Fitting a minibinder to a bacterial glycoside hydrolase

The surface covered by this binder was a patch of strands and loops on a bacterial protein of glycoside hydrolase family 13. It offered exposed hydrophobic side chains and proline rings, interspersed with serines and acidic residues.

The target sequence was: MDKLQLNGNGKGRYSAKSMAKPINFLCIAPEAQEVCVIGDFNEWNGNSHAMNRQFDGSWSTQIDLPHGHHRYQFLIDGKPSLDPSANGVVRNEQNQRVSLIAVS

The starting design, a helical minibinder of 75 residues, was: SPEDEMATRAKISLLNKIFAVIEGQPQTEDGREIKIPWAEMAIKQAKKGIARLPDAKLEELLQKAQRLLAIYLAQ

A model of the two together, with the target as the first chain:
Amino acid sequence: MDKLQLNGNGKGRYSAKSMAKPINFLCIAPEAQEVCVIGDFNEWNGNSHAMNRQFDGSWSTQIDLPHGHHRYQFLIDGKPSLDPSANGVVRNEQNQRVSLIAVS
Amino acid sequence: SPEDEMATRAKISLLNKIFAVIEGQPQTEDGREIKIPWAEMAIKQAKKGIARLPDAKLEELLQKAQRLLAIYLAQ
């Protein structure tokens, strides 16, 4: 049975913010000039979540996500790409494949 | 040289990340697991300590691993 955070107390029930978990995203694109992640969590905005290039040419970022399922994809130099590490793949309204992550 | 050593370490790091994705057994759109022989080869290479391989061999493995990952994503 889930608990809700009481107003003003900071005690008691869960809040959406206290239930969010830091989720690490990894994109393997060593030849890319820029990579970002877009999804339900940033209204699919390509300017919101730029990823950080690592020394080995992979790209990473951390996003706090609430429990549940989240649809997303990478933009690799503006080109959509699935995440091969995702929990699944689903199709959007345009019958395009996007990645799905399940946050417990 | 320090530059060559860093480039070699970057290849090893990237290969290990690709191997971790492969061992996660990525699934097709319909949820089936991909069971392919190259996953067995990637595990064997990890057990042999890819850090000891010559740079030319690391480059060859990296190109193959990236190509296979791209084939998976196209399915």
């Amino acid at each position: 049975m889930d608990k809700l955070q009481l107003n003003g107390n900071g005690k008691g029930r869960y809040s959406a913010k206290s239930m969010a978990k830091p989720i690490n995203f990894l994109c393997i694109a060593p030849e890319a000039q820029e990579v970002c992640v877009i999804g339900d969590f940033n209204e699919w905005n390509g300017n919101s979540h730029a990823m950080n290039r690592q020394f080995d040419g992979s790209w990473s970022t951390q996003i706090d996500l609430p429990h549940g399922h989240h649809r997303y994809q990478f933009l690799i130099d503006g080109k959509p790409s699935l995440d091969p590490s995702a929990n699944g793949v689903v199709r959007n309204e345009q019958n395009q494949r996007v990645s799905l992550i399940a946050v417990s | 040289s320090p530059e060559d050593e860093m480039a070699t370490r970057a290849k090893i790091s990237l290969l290990n990340k690709i191997f971790a994705v492969i061992e996660g057994q990525p699934q097709t759109e319909d949820g089936r697991e991909i069971k392919i022989p190259w996953a067995e080869m990637a595990i064997k290479q990890a057990k042999k300590g890819i850090a000891r391989l010559p740079d030319a061999k690391l480059e060859e493995l990296l190109q193959k691993a990236q190509r296979l990952l791209a084939i998976y994503l196209a399915q």

Every structure and every change in binding described here came from prediction, and none was measured.

At the start, the binder's first helix lay across target L26 and S58, in the strands, and target I28, P30, F55, D56 and P84, in the loops. The second and third helices added contacts of their own. Each variant was built on the best design so far, which I will call the reference, and was compared with it. I will always identify target residues as such, so all others belong to the binder.

We begin with K17V, in the first helix, which greatly weakened predicted affinity. The lysine had rested against target L26 and D56, forming a salt bridge with that aspartate and a hydrogen bond to target S58. Valine, short and uncharged, only grazed target L26, I28 and D56. The binder also shifted, bringing W38 against target I28 and P84 while E29 lost its salt bridge to target R91. The lysine had probably helped to fix the helix in place.

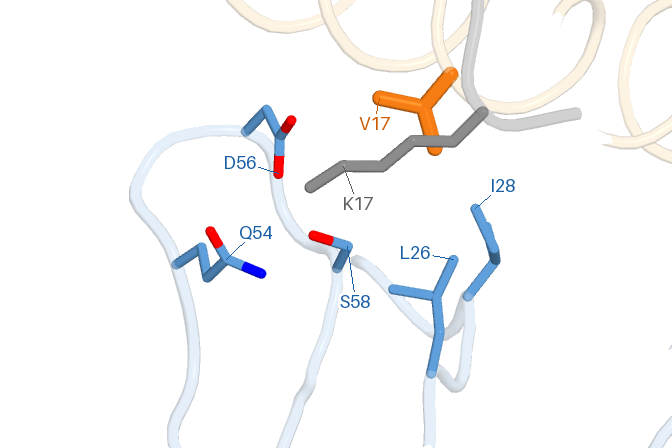
K17V is shown beside target L26, I28, D56 and S58, with the old side chain in gray, the new one in orange and the target residues in blue. Only one of the repeated predictions is pictured each time, with dashes for its possible hydrogen bonds; only those that persist from model to model count as bonds in the text.

In the L73E variant, the modelled association was far weaker than in the reference. This leucine in the third helix had lain against target L82 and P84, and with glutamate the binder could not be placed reliably. A likely reason is the cost of taking a charged group out of water and setting it against nonpolar side chains.

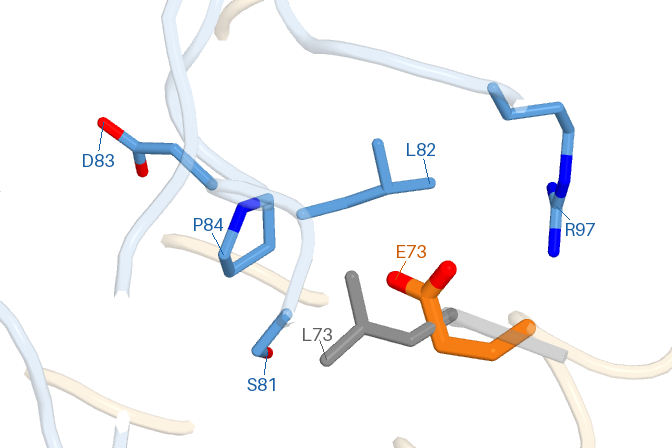
L73E is overlaid on the earlier design's pose, near target L82, D83, P84 and R97.

With E40K and Q45F together, predicted recognition of the target improved. Both positions lay in the second helix, and neither held a steady contact with the target before or after, so the contacts did not explain the gain. Neither the charge reversal nor the new aromatic ring could be credited alone. Both substitutions passed into the new reference.

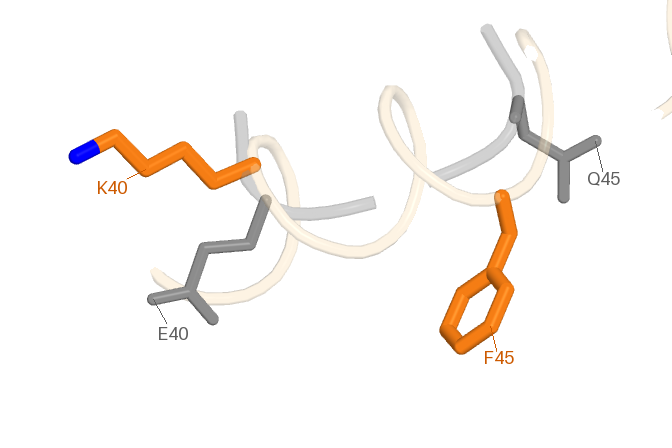
E40K and Q45F are shown, with no target residue near enough to be drawn.

Given K11A, binding was expected to be greatly diminished. The binder no longer had a dependable position on the target, although this lysine in the first helix had made no lasting contact there. The interface offered no direct explanation, and the reference stayed as it was.

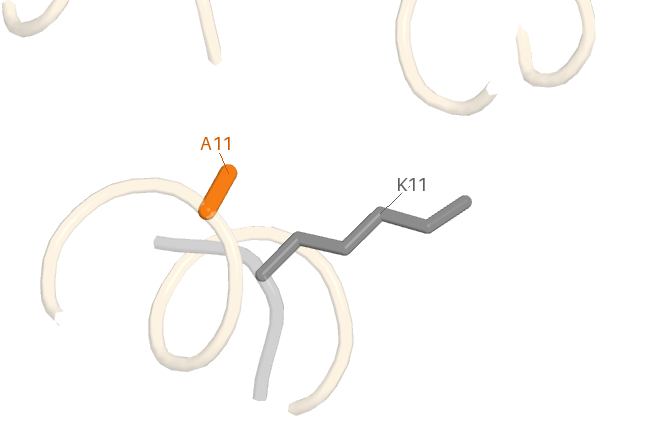
K11A is overlaid on the earlier design's pose, with no target residue within drawing distance.

The predicted effect of A56P, in the third helix, was to stabilize the complex. Neither alanine nor proline steadily touched the target, but the binder settled differently. K17 and W38 met target I28, and Q25 formed a hydrogen bond to the backbone of target P84. In exchange, L14 left target S58, P26 left target P84 and E29 left target V89. Proline restricts the backbone, so it may have acted by altering how the helices sat together. It was carried forward.

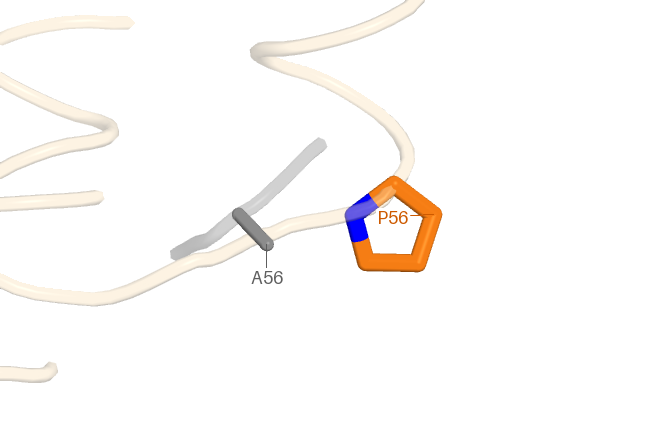
A56P is shown with the old binder laid onto the new pose and no target residue close enough to appear.

The pair L14N and F45Y sharply lowered predicted affinity. In the reference, L14 lay against target P30 and D56, and F45 had by now come to rest on target P30 and E31. The variant found no convincing bound arrangement. Both substitutions added polarity around the target's proline, whose ring probably prefers hydrocarbon neighbours, but their effects could not be separated.

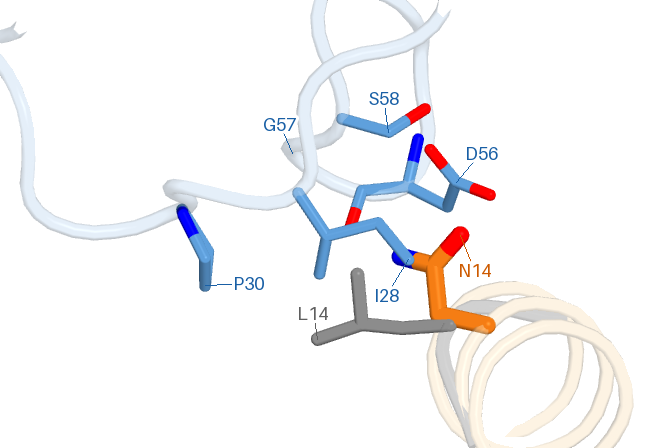
L14N is overlaid on the earlier design's pose, among target I28, P30, D56 and S58.

In the variant carrying S13E, I34V and K48R, the computed interaction was much weaker than in the reference. S13, in the first helix, had touched target F55 and D56 and made a hydrogen bond to the aspartate. Glutamate kept the contact with the ring but lost that bond, and put a negative charge close to target D56. In the second helix, V34 still brushed target P84, and R48 preserved the salt bridge to target E31. Trading a hydrogen bond for repulsion was therefore the likeliest cause, although S13E was not tested alone.

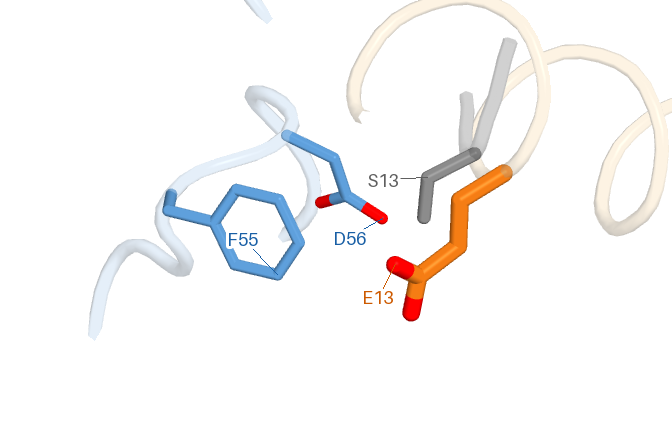
S13E is shown next to target F55 and D56.

With L14Y and F45D, predicted recognition was far poorer than in the reference, and the binder's placement became uncertain. Tyrosine put a bulky ring and a hydroxyl where leucine had fitted against target P30 and D56. Aspartate removed the ring that had covered target P30 and E31, and could have repelled that glutamate. Either substitution might have been responsible.

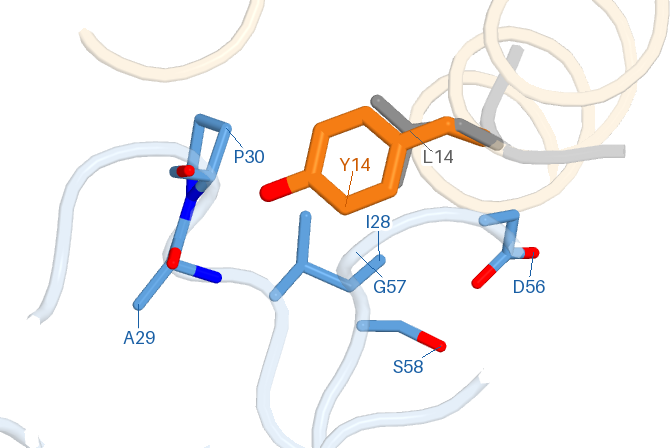
L14Y is shown with target I28, P30, D56 and S58 around it.

Given K11A, K35R and W38F together, binding was expected to improve. Only position 38, in the second helix, steadily touched the target, and phenylalanine kept the tryptophan's contacts with target I28 and P84. Nearby, M41 gained contact with target I28, while K48 lost its salt bridge to target E31. The smaller ring may have allowed a closer hydrophobic fit, though no variant isolated it. All three substitutions entered the reference, including K11A, which had fared so badly alone in an earlier design. Its effect apparently depended on the surrounding sequence.

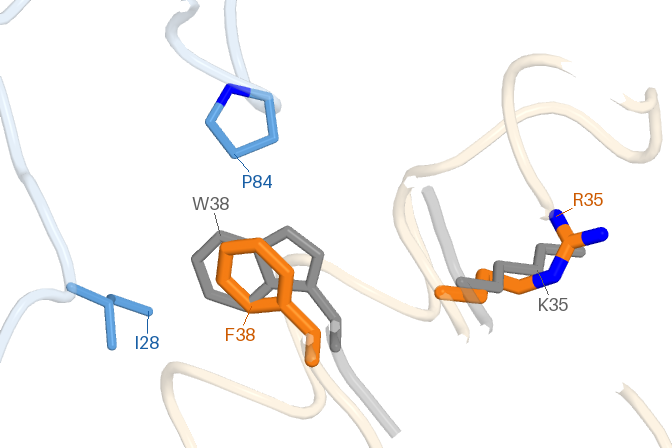
W38F and K35R are shown with target I28 and P84.

Combining K17S with M41Y destabilized the modelled complex. Serine touched target I28 but made neither the salt bridge to target D56 nor the hydrogen bond to target S58. The tyrosine found no regular partner, whereas the flexible methionine had lain across target I28 and P30. L14 also lost touch with target D56. Both polar and hydrophobic losses plausibly contributed.

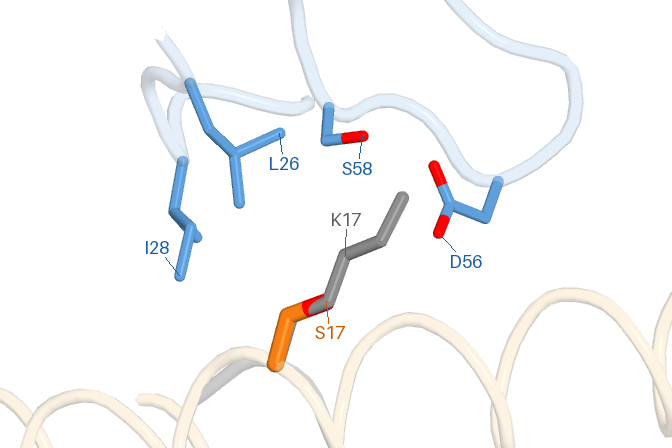
K17S is shown beside target L26, I28, D56 and S58.

The set A10G, Q27D and I34V left predicted affinity about where it was. A10, in the first helix, had nestled against target F55 and D56, which glycine only skimmed. Position 27, in a loop, had no steady contact either way, and valine took over the isoleucine's contact with target P84. This tolerance of I34V added to the suspicion that S13E had caused the earlier loss. With no clear gain, the reference was retained.

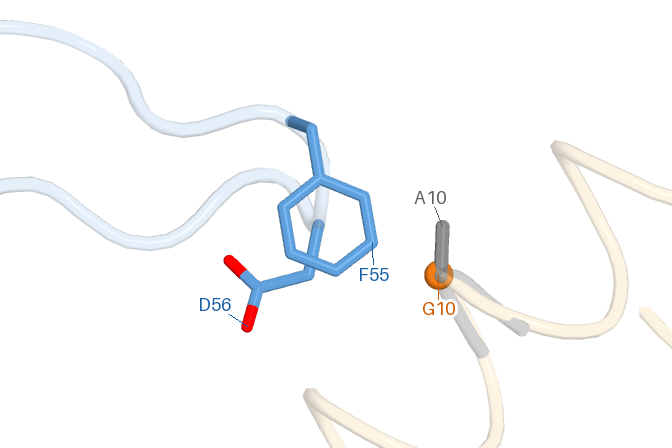
A10G is shown alongside target F55 and D56.

In the variant with A10L, L14S and I18M, the predicted hold on the target was far weaker than in the reference. These substitutions ran along the binding face of the first helix, where A10 had met target F55 and D56, L14 target P30 and D56, and I18 target I28. No trustworthy bound structure emerged. Every replacement of L14 had now accompanied a large loss, suggesting that leucine's size and hydrophobicity suited this spot, although it was never changed alone.

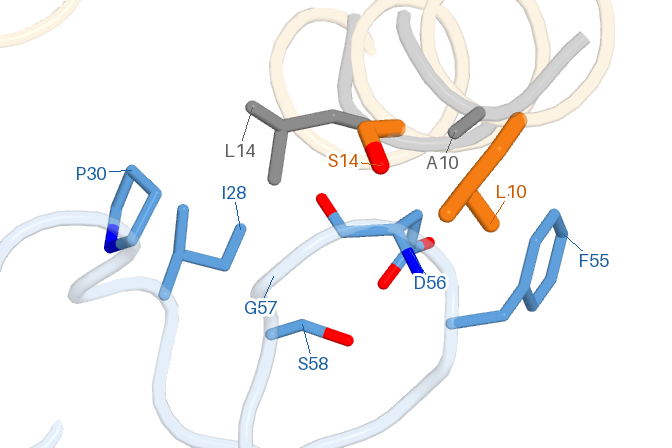
L14S and A10L are overlaid on the earlier design's pose, near target I28, P30, F55 and D56.

With F38Y, F45W and L53F, computed recognition roughly equalled that of the reference. Tyrosine stayed on target P84 but lost target I28, tryptophan covered target P30 and E31 as phenylalanine had, and loop position 53 remained without a steady partner. L14 picked up target S58. The second helix seemed to accept these exchanges of one aromatic ring for another, but none was adopted.

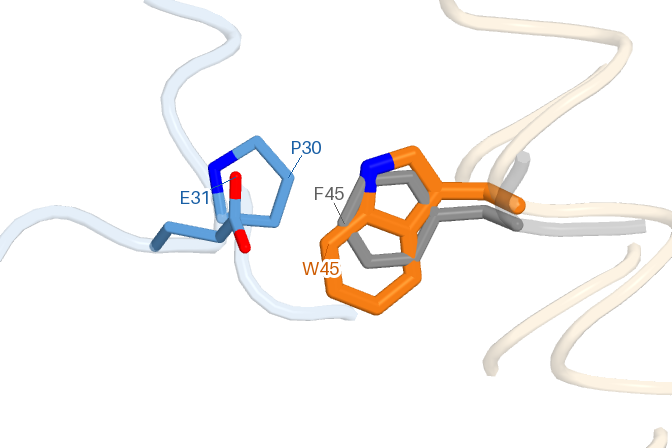
F45W is shown with target P30 and E31.

Given V21F, in the first helix, binding was expected to diminish. Valine had sat against target P84, and phenylalanine reached both that proline and target S85. Elsewhere, however, K17 came away from target L26 and M41 from target I28. The larger side chain may have won its extra reach at the expense of a good fit in the middle of the site.

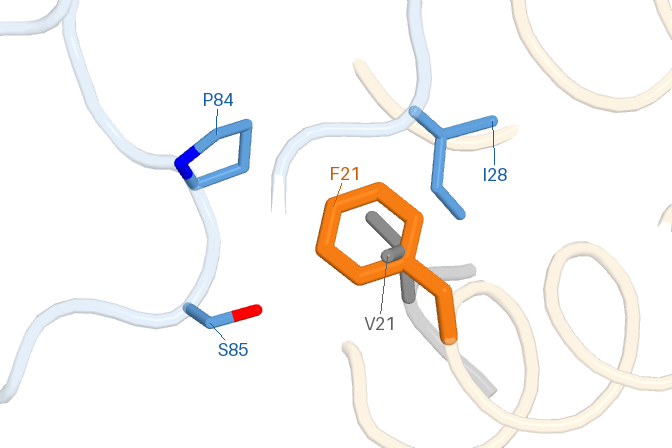
V21F is shown near target I28, P84 and S85.

The substitution A10K left the modelled complex about as stable as before. Lysine lay against target F55 and D56, as alanine had, while L14 lost its contact with that aspartate. No new salt bridge appeared, so merely placing a positive charge near an acid seemed to earn little. The reference kept its alanine.

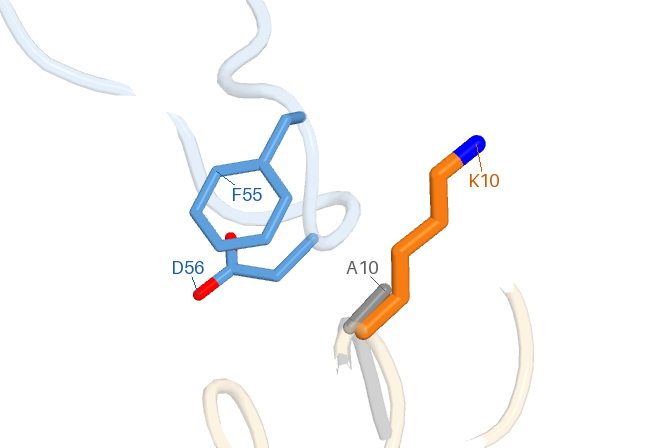
A10K is shown next to target F55 and D56.

Together, K17H and F45L reduced predicted affinity. Histidine touched target L26 and I28 and made a hydrogen bond to target D56, but the salt bridge and the bond to target S58 were gone, as might be expected of a shorter, mostly neutral side chain. Leucine did not maintain the ring's contacts with target P30 and E31, and both F38 and M41 parted from target I28. The loss could have come from either position or both.

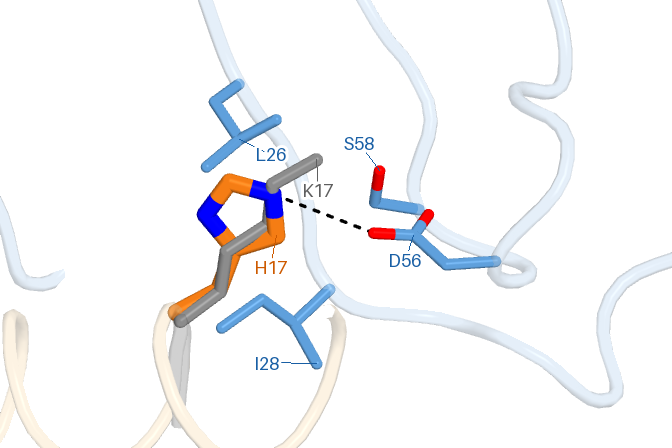
K17H is shown among target L26, I28, D56 and S58.

In the variant with K17R and F45W, the predicted association was about as strong as in the reference. Arginine kept the salt bridge to target D56 and the hydrogen bond to target S58 while lying along target L26 and I28. Tryptophan again covered target P30 and E31. Set beside valine, serine and histidine, arginine suggested that position 17 needed length and positive charge together. The reference was unchanged.

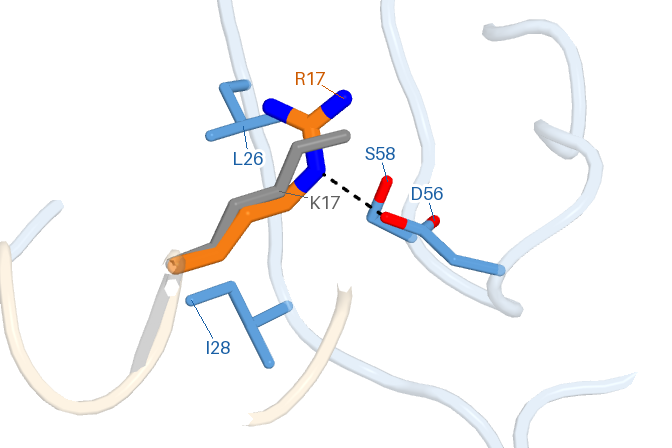
K17R is shown beside target L26, I28, D56 and S58.

With R9T and A10D, modelled recognition was close to that of the reference. In the first helix, threonine gave up the arginine's glancing contact with target F55, and S13 also drew away from that ring. Aspartate still rested against target F55 and D56. One might have anticipated a penalty for bringing acids together, and the contacts did not explain its absence. Neither substitution was kept.

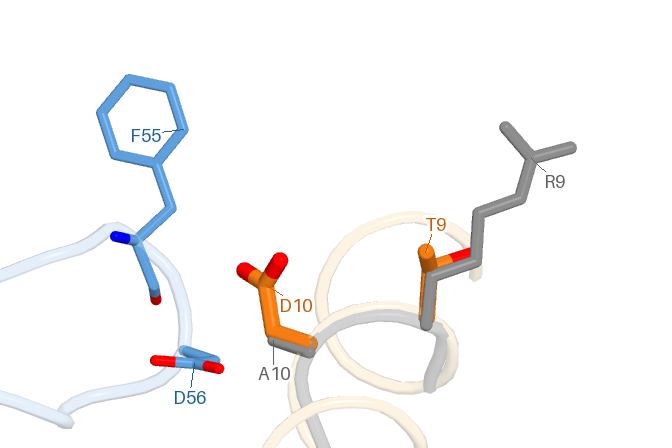
A10D and R9T are shown with target F55 and D56.

The best design overall thus carried K11A, K35R, W38F, E40K, Q45F and A56P. It was predicted to bind far better than the starting design, and its interface was modelled with confidence.

Its sequence was: SPEDEMATRAAISLLNKIFAVIEGQPQTEDGREIRIPFAKMAIKFAKKGIARLPDPKLEELLQKAQRLLAIYLAQ

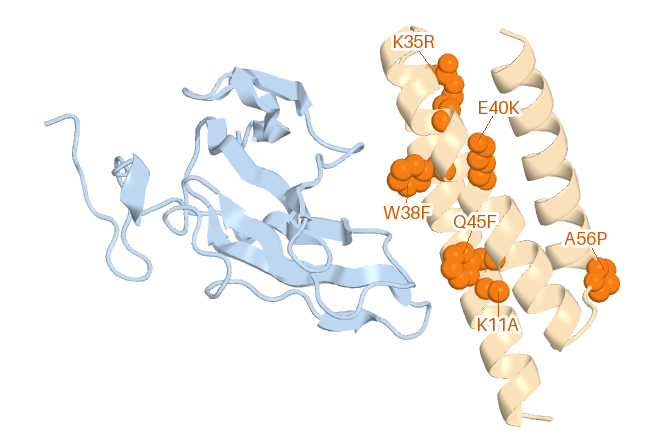
The whole final complex is shown with the target in pale blue, the binder in pale orange and the side chains that differ from the start as orange spheres.

So what did this target want from a binder? Along the first helix, the predictions favored a long, positive side chain at position 17, lysine or arginine, to engage target D56 and S58, with a small hydrogen-bonding serine at 13 serving the same aspartate. Around these they favored aliphatic residues, with L14 on target P30, I18 on target I28 and V21 on target P84. Position 10 accepted small or charged side chains.

Beyond that helix, the favored design used Q25 to reach the backbone of target P84 and K44 to form a salt bridge with target E31. Its second helix presented a hydrophobic face, with isoleucine or valine at 34, an aromatic ring at 38 by target I28 and P84, methionine at 41 across target I28 and P30, and phenylalanine or tryptophan at 45 over target P30 and E31.

The predictions argued against shorter, neutral residues at 17, a bulky ring at 21 and, at least in the starting pose, an acid at 73. Less directly, since these substitutions came in combinations, they also disfavored an acid at 13, polar replacements for L14, tyrosine at 41, and aspartate, leucine or tyrosine at 45.